Tuning a minibinder against a DUF493 protein

The target, a DUF493 domain-containing protein from Candidatus Sulfidibacterium hydrothermale: MTDDSQKQGKIEMESTAPIQLSNQELQFPVTYRLKAVMATTLSDVENKQQLIDVFNKLDVRYLYQGRNKSSKETYVSFTYEVTLNDRQTMNRLYALLKEIENLKFAL

The starting 69-residue binder: QKEEESEVLRARLLYSIRAFMERSKSPKFQRAAQKLYQKLDAAKESNEEEIEAIFEQFLELAEAMEEFE

Co-folded model of the target and the binder:
Amino acid sequence: MTDDSQKQGKIEMESTAPIQLSNQELQFPVTYRLKAVMATTLSDVENKQQLIDVFNKLDVRYLYQGRNKSSKETYVSFTYEVTLNDRQTMNRLYALLKEIENLKFAL
Amino acid sequence: QKEEESEVLRARLLYSIRAFMERSKSPKFQRAAQKLYQKLDAAKESNEEEIEAIFEQFLELAEAMEEFE
């Protein structure tokens, strides 16, 4: 049965929710390249500032690595190397990123 | 340390591709997502360049689906 809540996409497009690897937890601290895919309706500066505000709020160490736009420039992907000290901080990070209206998903 | 870096991206990308495939109502986008998923699942965790390339292909697929809507 199809319903209108699936058409809104909120539940099924929540790719920002963290997933643990298989049956194991990550070893912390972990450093990895976070990908934030955002709409190009805001400038690069505005989009990056929204990400940086989240990193600073959680005291997450970050290093900008670059950005890439999709072929038709609907999306821009920002890459940040982040260091996360524990799973709680990781979960909080993706929860706050999810609140960013202009963010389509983060990996 | 670098294998853990690629492993996080790979794991999250696998999840995102699967969610995209399940949400799509188009067999075309479902098959494209399945091919990306299989390619990523077969990729070694240490092959950061391949994982990044698959991410870029997924970004293109997501854009194409947005326009199809």

The binder lays helices 1 and 3 across the target's strands and neighbouring loops. There the target presents hydrophobic side chains (L26, Y32, V37, F105, L107), positive charges (R33, K35) and a polar loop (S70 to T74). All structures and binding outcomes here are computed, not measured. Each design makes two changes to the parent sequence, meaning the best binder so far.

1. Q: Which is predicted to bind more strongly, V8I/L13M or the parent sequence? A: Neither; they look equivalent. In helix 1, the larger I8 adds target V30 to its contacts with L26 and Y32, while M13 touches target L107 as leucine does. Helix 3 meanwhile loses hydrogen bonds to target N68 and S71. The parent sequence stays.

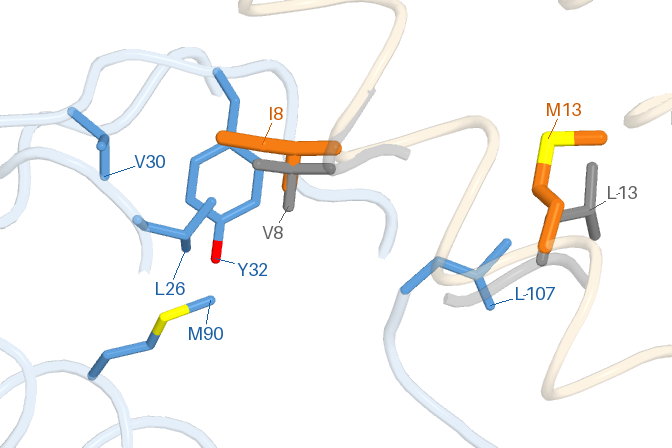
V8I/L13M near target L26, V30, Y32 and L107, with old side chains gray, new ones orange and target residues blue. Each close-up shows one of several predicted models, with close polar atoms joined by dashes; only those that persist from model to model count as bonds in the text.

2. Q: Does F55R/F58Q improve predicted binding? A: No, it is a large regression. In the parent's helix 3, F55 lies against target K35, V37, S77 and L107, and F58 against target F105. The variant cannot be placed reliably. Replacing both rings with polar groups probably removes a hydrophobic anchor, and the changes are dropped.

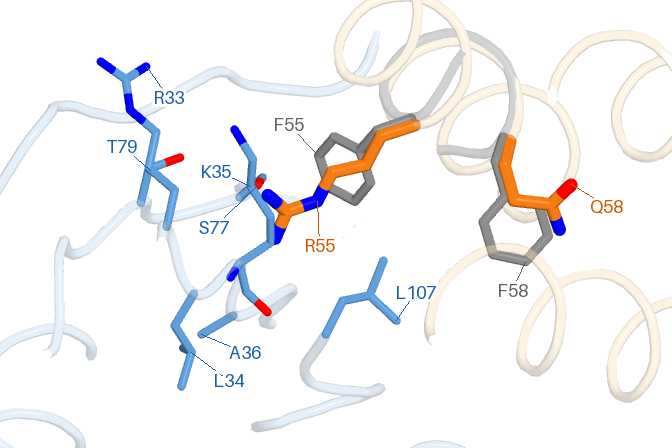
F55R/F58Q overlaid on the parent's pose, near target K35, S77 and L107.

3. Q: Is Y15R/L59V expected to bind more tightly than the parent sequence? A: Yes, more tightly. In helix 3, the shorter V59 keeps target V37 and Y75 but lets go of S70. In helix 1, R15 gives up tyrosine's contact with target I19. The binder shifts, bringing its R12 against I19 and its R23 into a salt bridge with target E12. This reseating may explain the gain, and both changes are kept.

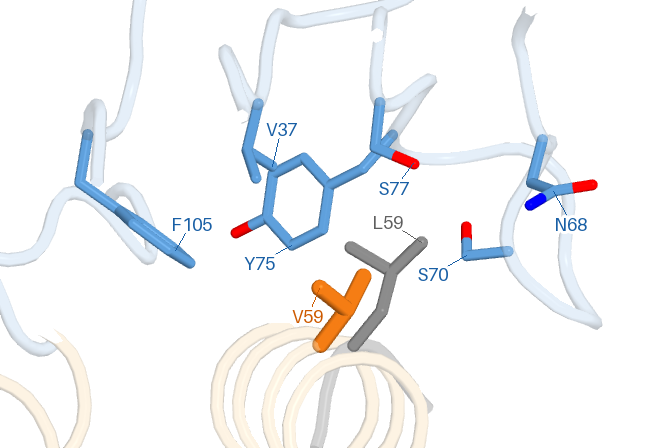
L59V among target V37, S70 and Y75.

4. Q: Were the binder to carry E5S/S16E, how would it fare? A: Likely better than the parent sequence. In helix 1, the small S5 leaves target T31, stays against Y32 and hydrogen-bonds to the backbone of R33. E16 reaches target F105 and L107, where serine only grazes L107. Either could help, although the salt bridge from binder R23 disappears. Both changes carry forward.

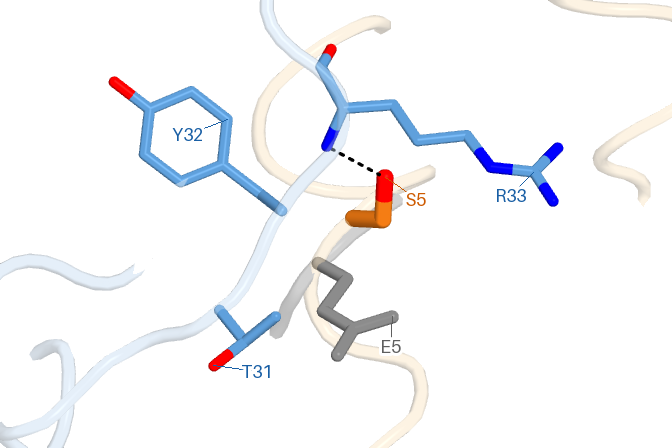
E5S beside target T31, Y32 and R33.

5. Q: True or false: R18Q/E60F would boost predicted affinity. A: False; it goes down. Position 18 in helix 1 makes no lasting contact with either side chain. In helix 3, E60 hydrogen-bonds to target S71, including its backbone, whereas phenylalanine can only rest against it. Those lost bonds are the likelier cause, and the parent sequence stands.

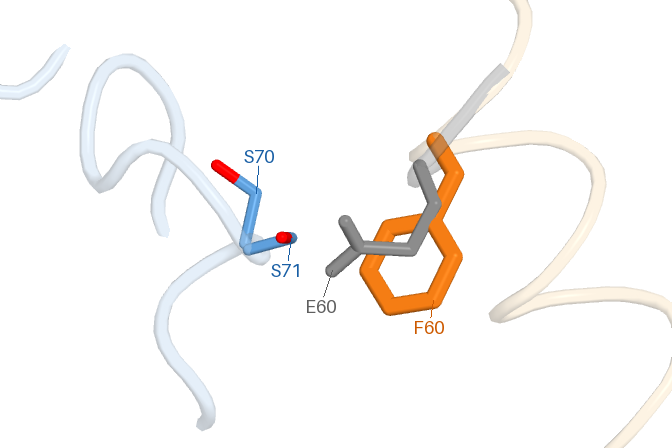
E60F next to target S70 and S71.

6. Q: Between L9W/R15E and the parent sequence, which is the stronger binder in the model? A: The parent, by a wide margin. In helix 1, W9 keeps target K35 and bonds to the R33 backbone but loses L107. Binder S5 and E48 both lose their bonds to R33, suggesting that the bulky ring disturbs its neighbours. E15 only brushes target I19, though its reversed charge may also matter.

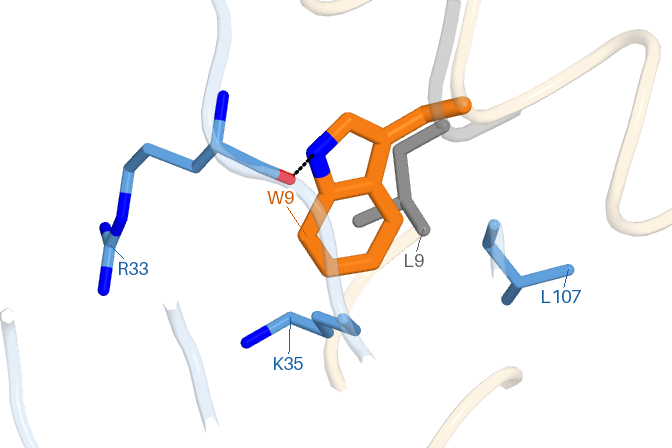
L9W with target R33, K35 and L107.

7. Q: Is R12L/E60D a predicted improvement? A: No; it is neither better nor worse, so the parent sequence remains. In helix 1, L12 trades arginine's contact with target Y94 for I19 and keeps L107, suggesting that a charge is dispensable here. The shorter D60 preserves the hydrogen bonds to target S71.

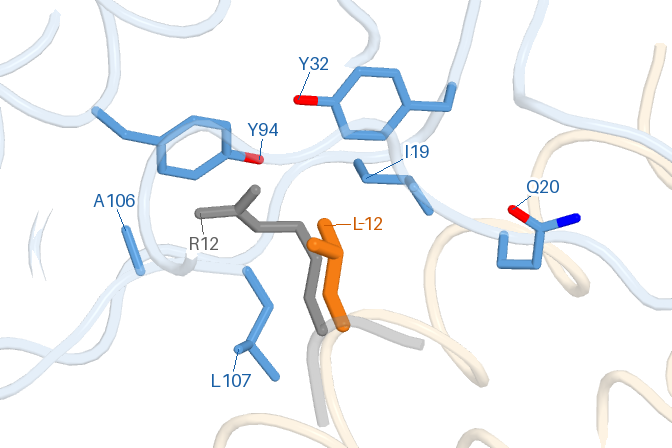
R12L among target I19, Y94 and L107.

8. Q: Does S5T/R12F bind more tightly in the model? A: No; binding is weaker, and the changes are discarded. T5 touches target Y32 and R33 but lacks serine's backbone hydrogen bond, perhaps because its extra methyl alters the fit. F12 keeps arginine's partners, target Y94 and L107, although a rigid ring may suit them less.

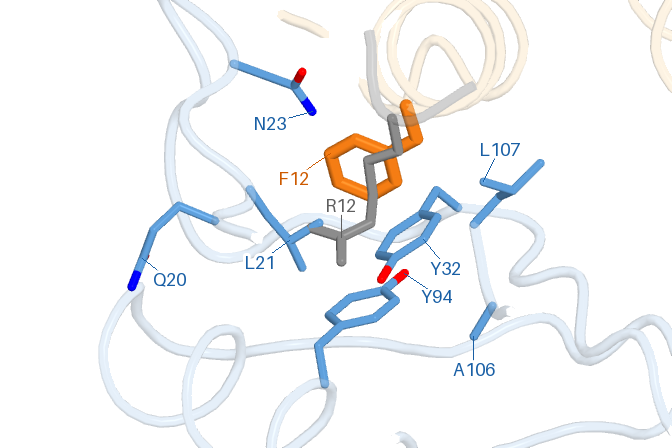
R12F near target Y32, Y94 and L107.

9. Q: How would a binder carrying V8T/E52K fare against the parent sequence? A: Likely far worse. Threonine puts a hydroxyl where valine has a methyl, and the contacts with target L26 and Y32 vanish. In helix 3, K52 replaces salt bridges to target R33 and K35 with probable repulsion. The binder shifts and its S5 disengages. Either change could be responsible, and neither is kept.

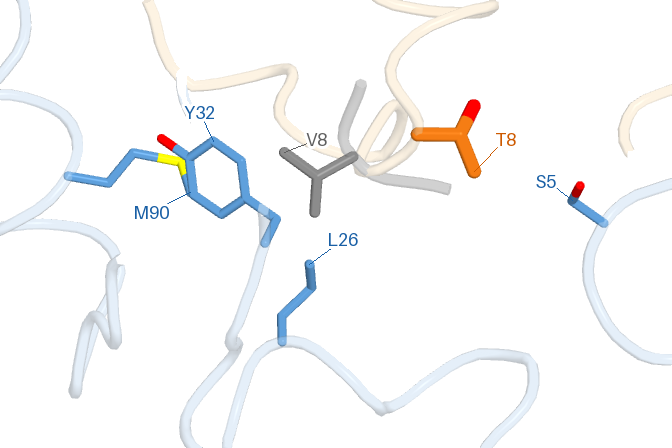
V8T near target L26, Y32 and M90.

10. Q: True or false: E52F/E60D would raise computed affinity. A: False; it falls, leaving the parent sequence in place. F52 lies against target R33 and K35 but cannot form glutamate's salt bridges. Since D60 still bonds to target S71 and is tolerated in design 7, the missing charge at 52 is the more plausible cause.

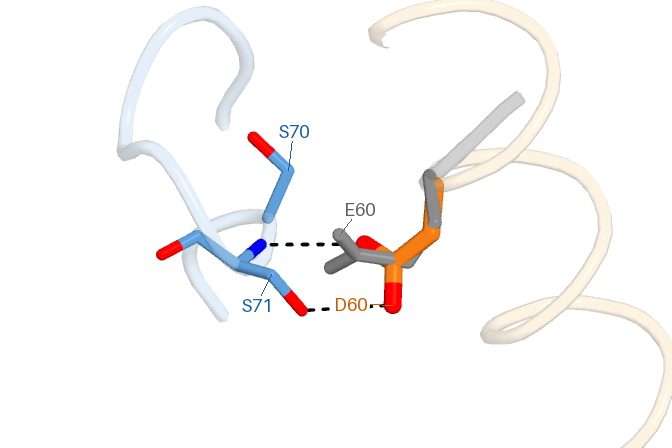
E60D beside target S70 and S71.

11. Q: Which ranks higher in predicted binding, V8I/A19T or the parent sequence? A: The variant appears stronger and becomes the parent. I8 meets target L26 and Y32 as valine does, while position 19 in helix 1 has no persistent contact before or after. Binder E66 gains a salt bridge to target K104, and E52 settles against target K35. Isoleucine may fill its space better, but design 1 includes it without a gain, so the credit is uncertain.

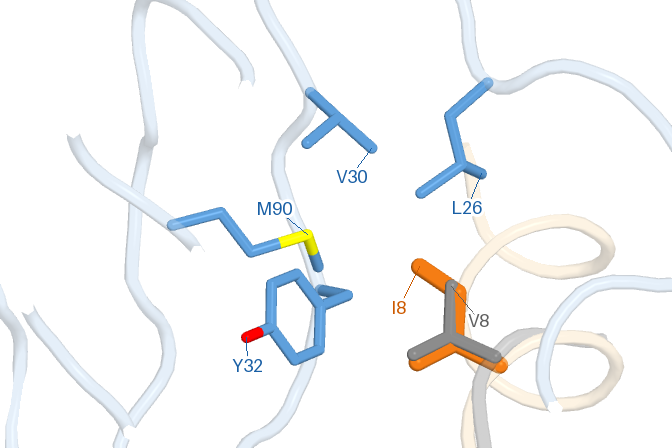
V8I with target L26, V30, Y32 and M90.

12. Q: Does I8M/E60M improve modelled binding? A: No, it is a regression and is set aside. The longer M8 adds target L21 and M90 to L26 and Y32, but M60 loses the hydrogen bonds to target S71 and hardly reaches it. As in design 5, a nonpolar residue at 60 accompanies a decline, though flexible M8 may contribute.

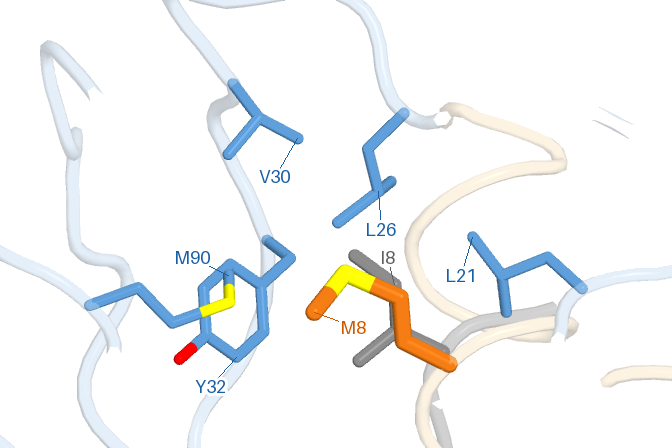
I8M among target L21, L26, Y32 and M90.

13. Q: Is R12M/E60D predicted to bind more tightly? A: No, binding is essentially unchanged, as is the parent sequence. M12 keeps target Y94 and L107 and adds I19, while D60 again bonds to target S71. Methionine seemingly stands in for the hydrocarbon stretch of arginine.

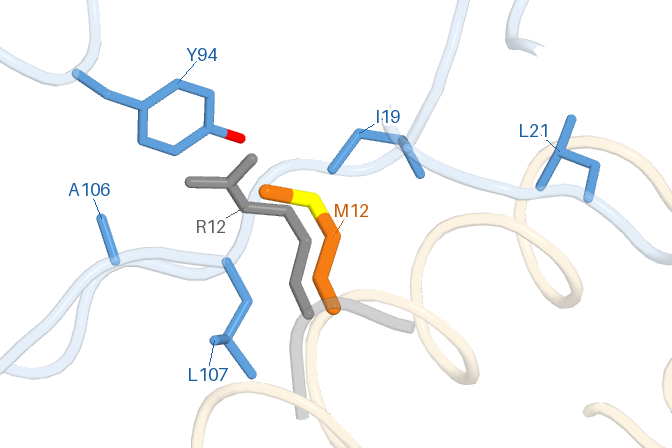
R12M against target I19, Y94 and L107.

14. Q: With E22H/E56L, how would the binder fare? A: Likely on par with the parent sequence, which is retained. Position 22 in helix 1 has no stable contact either way. In helix 3, L56 replaces glutamate's hydrogen bond to target N68 with nonpolar contact, so that bond appears expendable, unless a new one from binder E45 to the backbone of target S22 compensates.

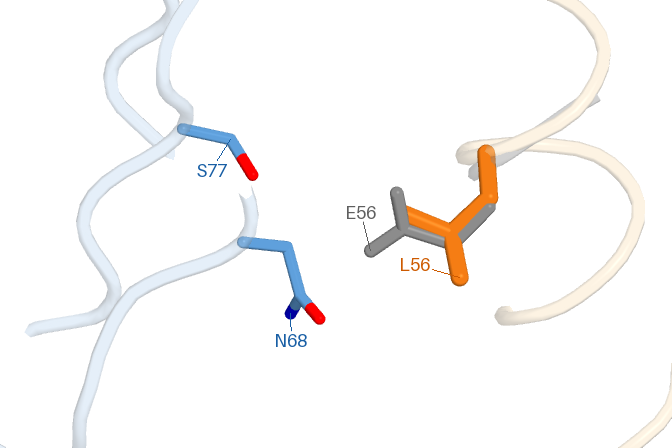
E56L near target N68 and S77.

15. Q: True or false: I8D/E16D would increase predicted affinity. A: False; it drops sharply, and the parent sequence stays. D8 leaves target L26 and Y32 for P18, plausibly because a charge is costly on that hydrophobic patch. The shorter D16 keeps target L107 but loses F105, meeting E14 and T16 instead. The binder shifts, and its S5 again loses its hold.

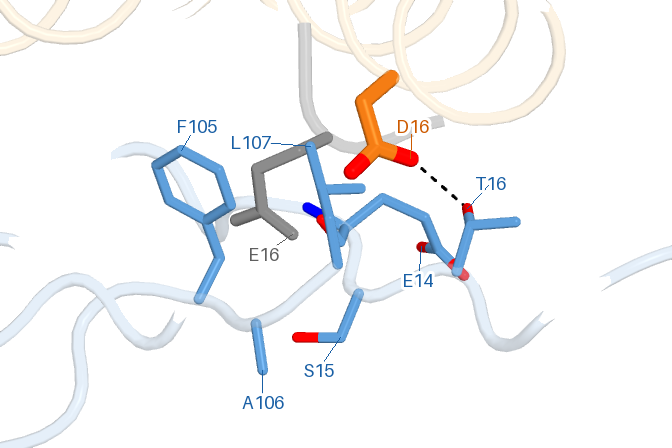
E16D near target E14, T16, F105 and L107.

16. Q: Which should bind more strongly, R10K/E45D or the parent sequence? A: Neither; the predictions are equivalent, and the parent is kept. Both changes preserve charge, and neither position 10 in helix 1 nor position 45 in a loop holds a steady target contact before or after.

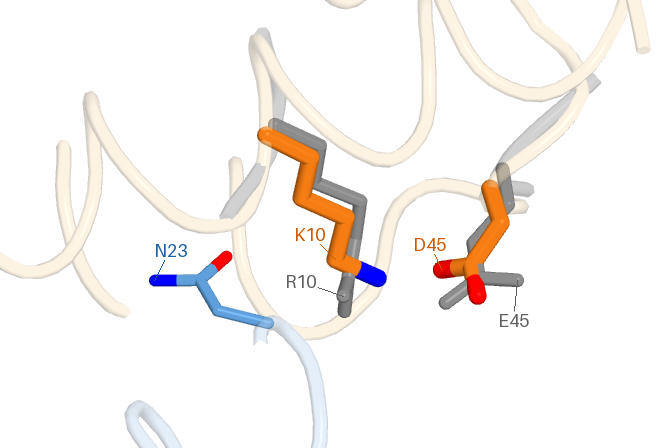
R10K/E45D, with target N23.

The best binder is design 11, which accumulates E5S/V8I/Y15R/S16E/A19T/L59V and is predicted to bind far better than the start: QKEESSEILRARLLREIRTFMERSKSPKFQRAAQKLYQKLDAAKESNEEEIEAIFEQFVELAEAMEEFE

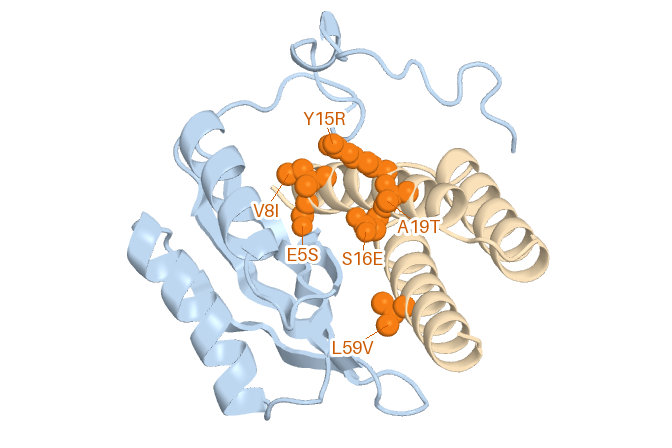
The final complex, with the target pale blue, the binder pale orange and changed side chains as orange spheres.

What does this target want? Allowing that the changes come in pairs, the predictions favor a hydrophobic centre with well-matched polar edges. In binder helix 1, that means isoleucine or valine at 8 against target L26 and Y32, leucine at 9, serine at 5 for the target R33 backbone, and glutamate at 16 reaching target F105 and L107. Position 12 accepts arginine, leucine or methionine.

In helix 3, they favor keeping F55 and F58 on the target's strands, with valine at 59, glutamate at 52 for target R33 and K35, and either acidic residue at 60 for target S71. Binder E48, E63 and E67, never varied, supply further polar contacts. The predictions argue against polar residues at 8, losing both phenylalanines, tryptophan at 9, losing the negative charge at 52, and nonpolar residues at 60.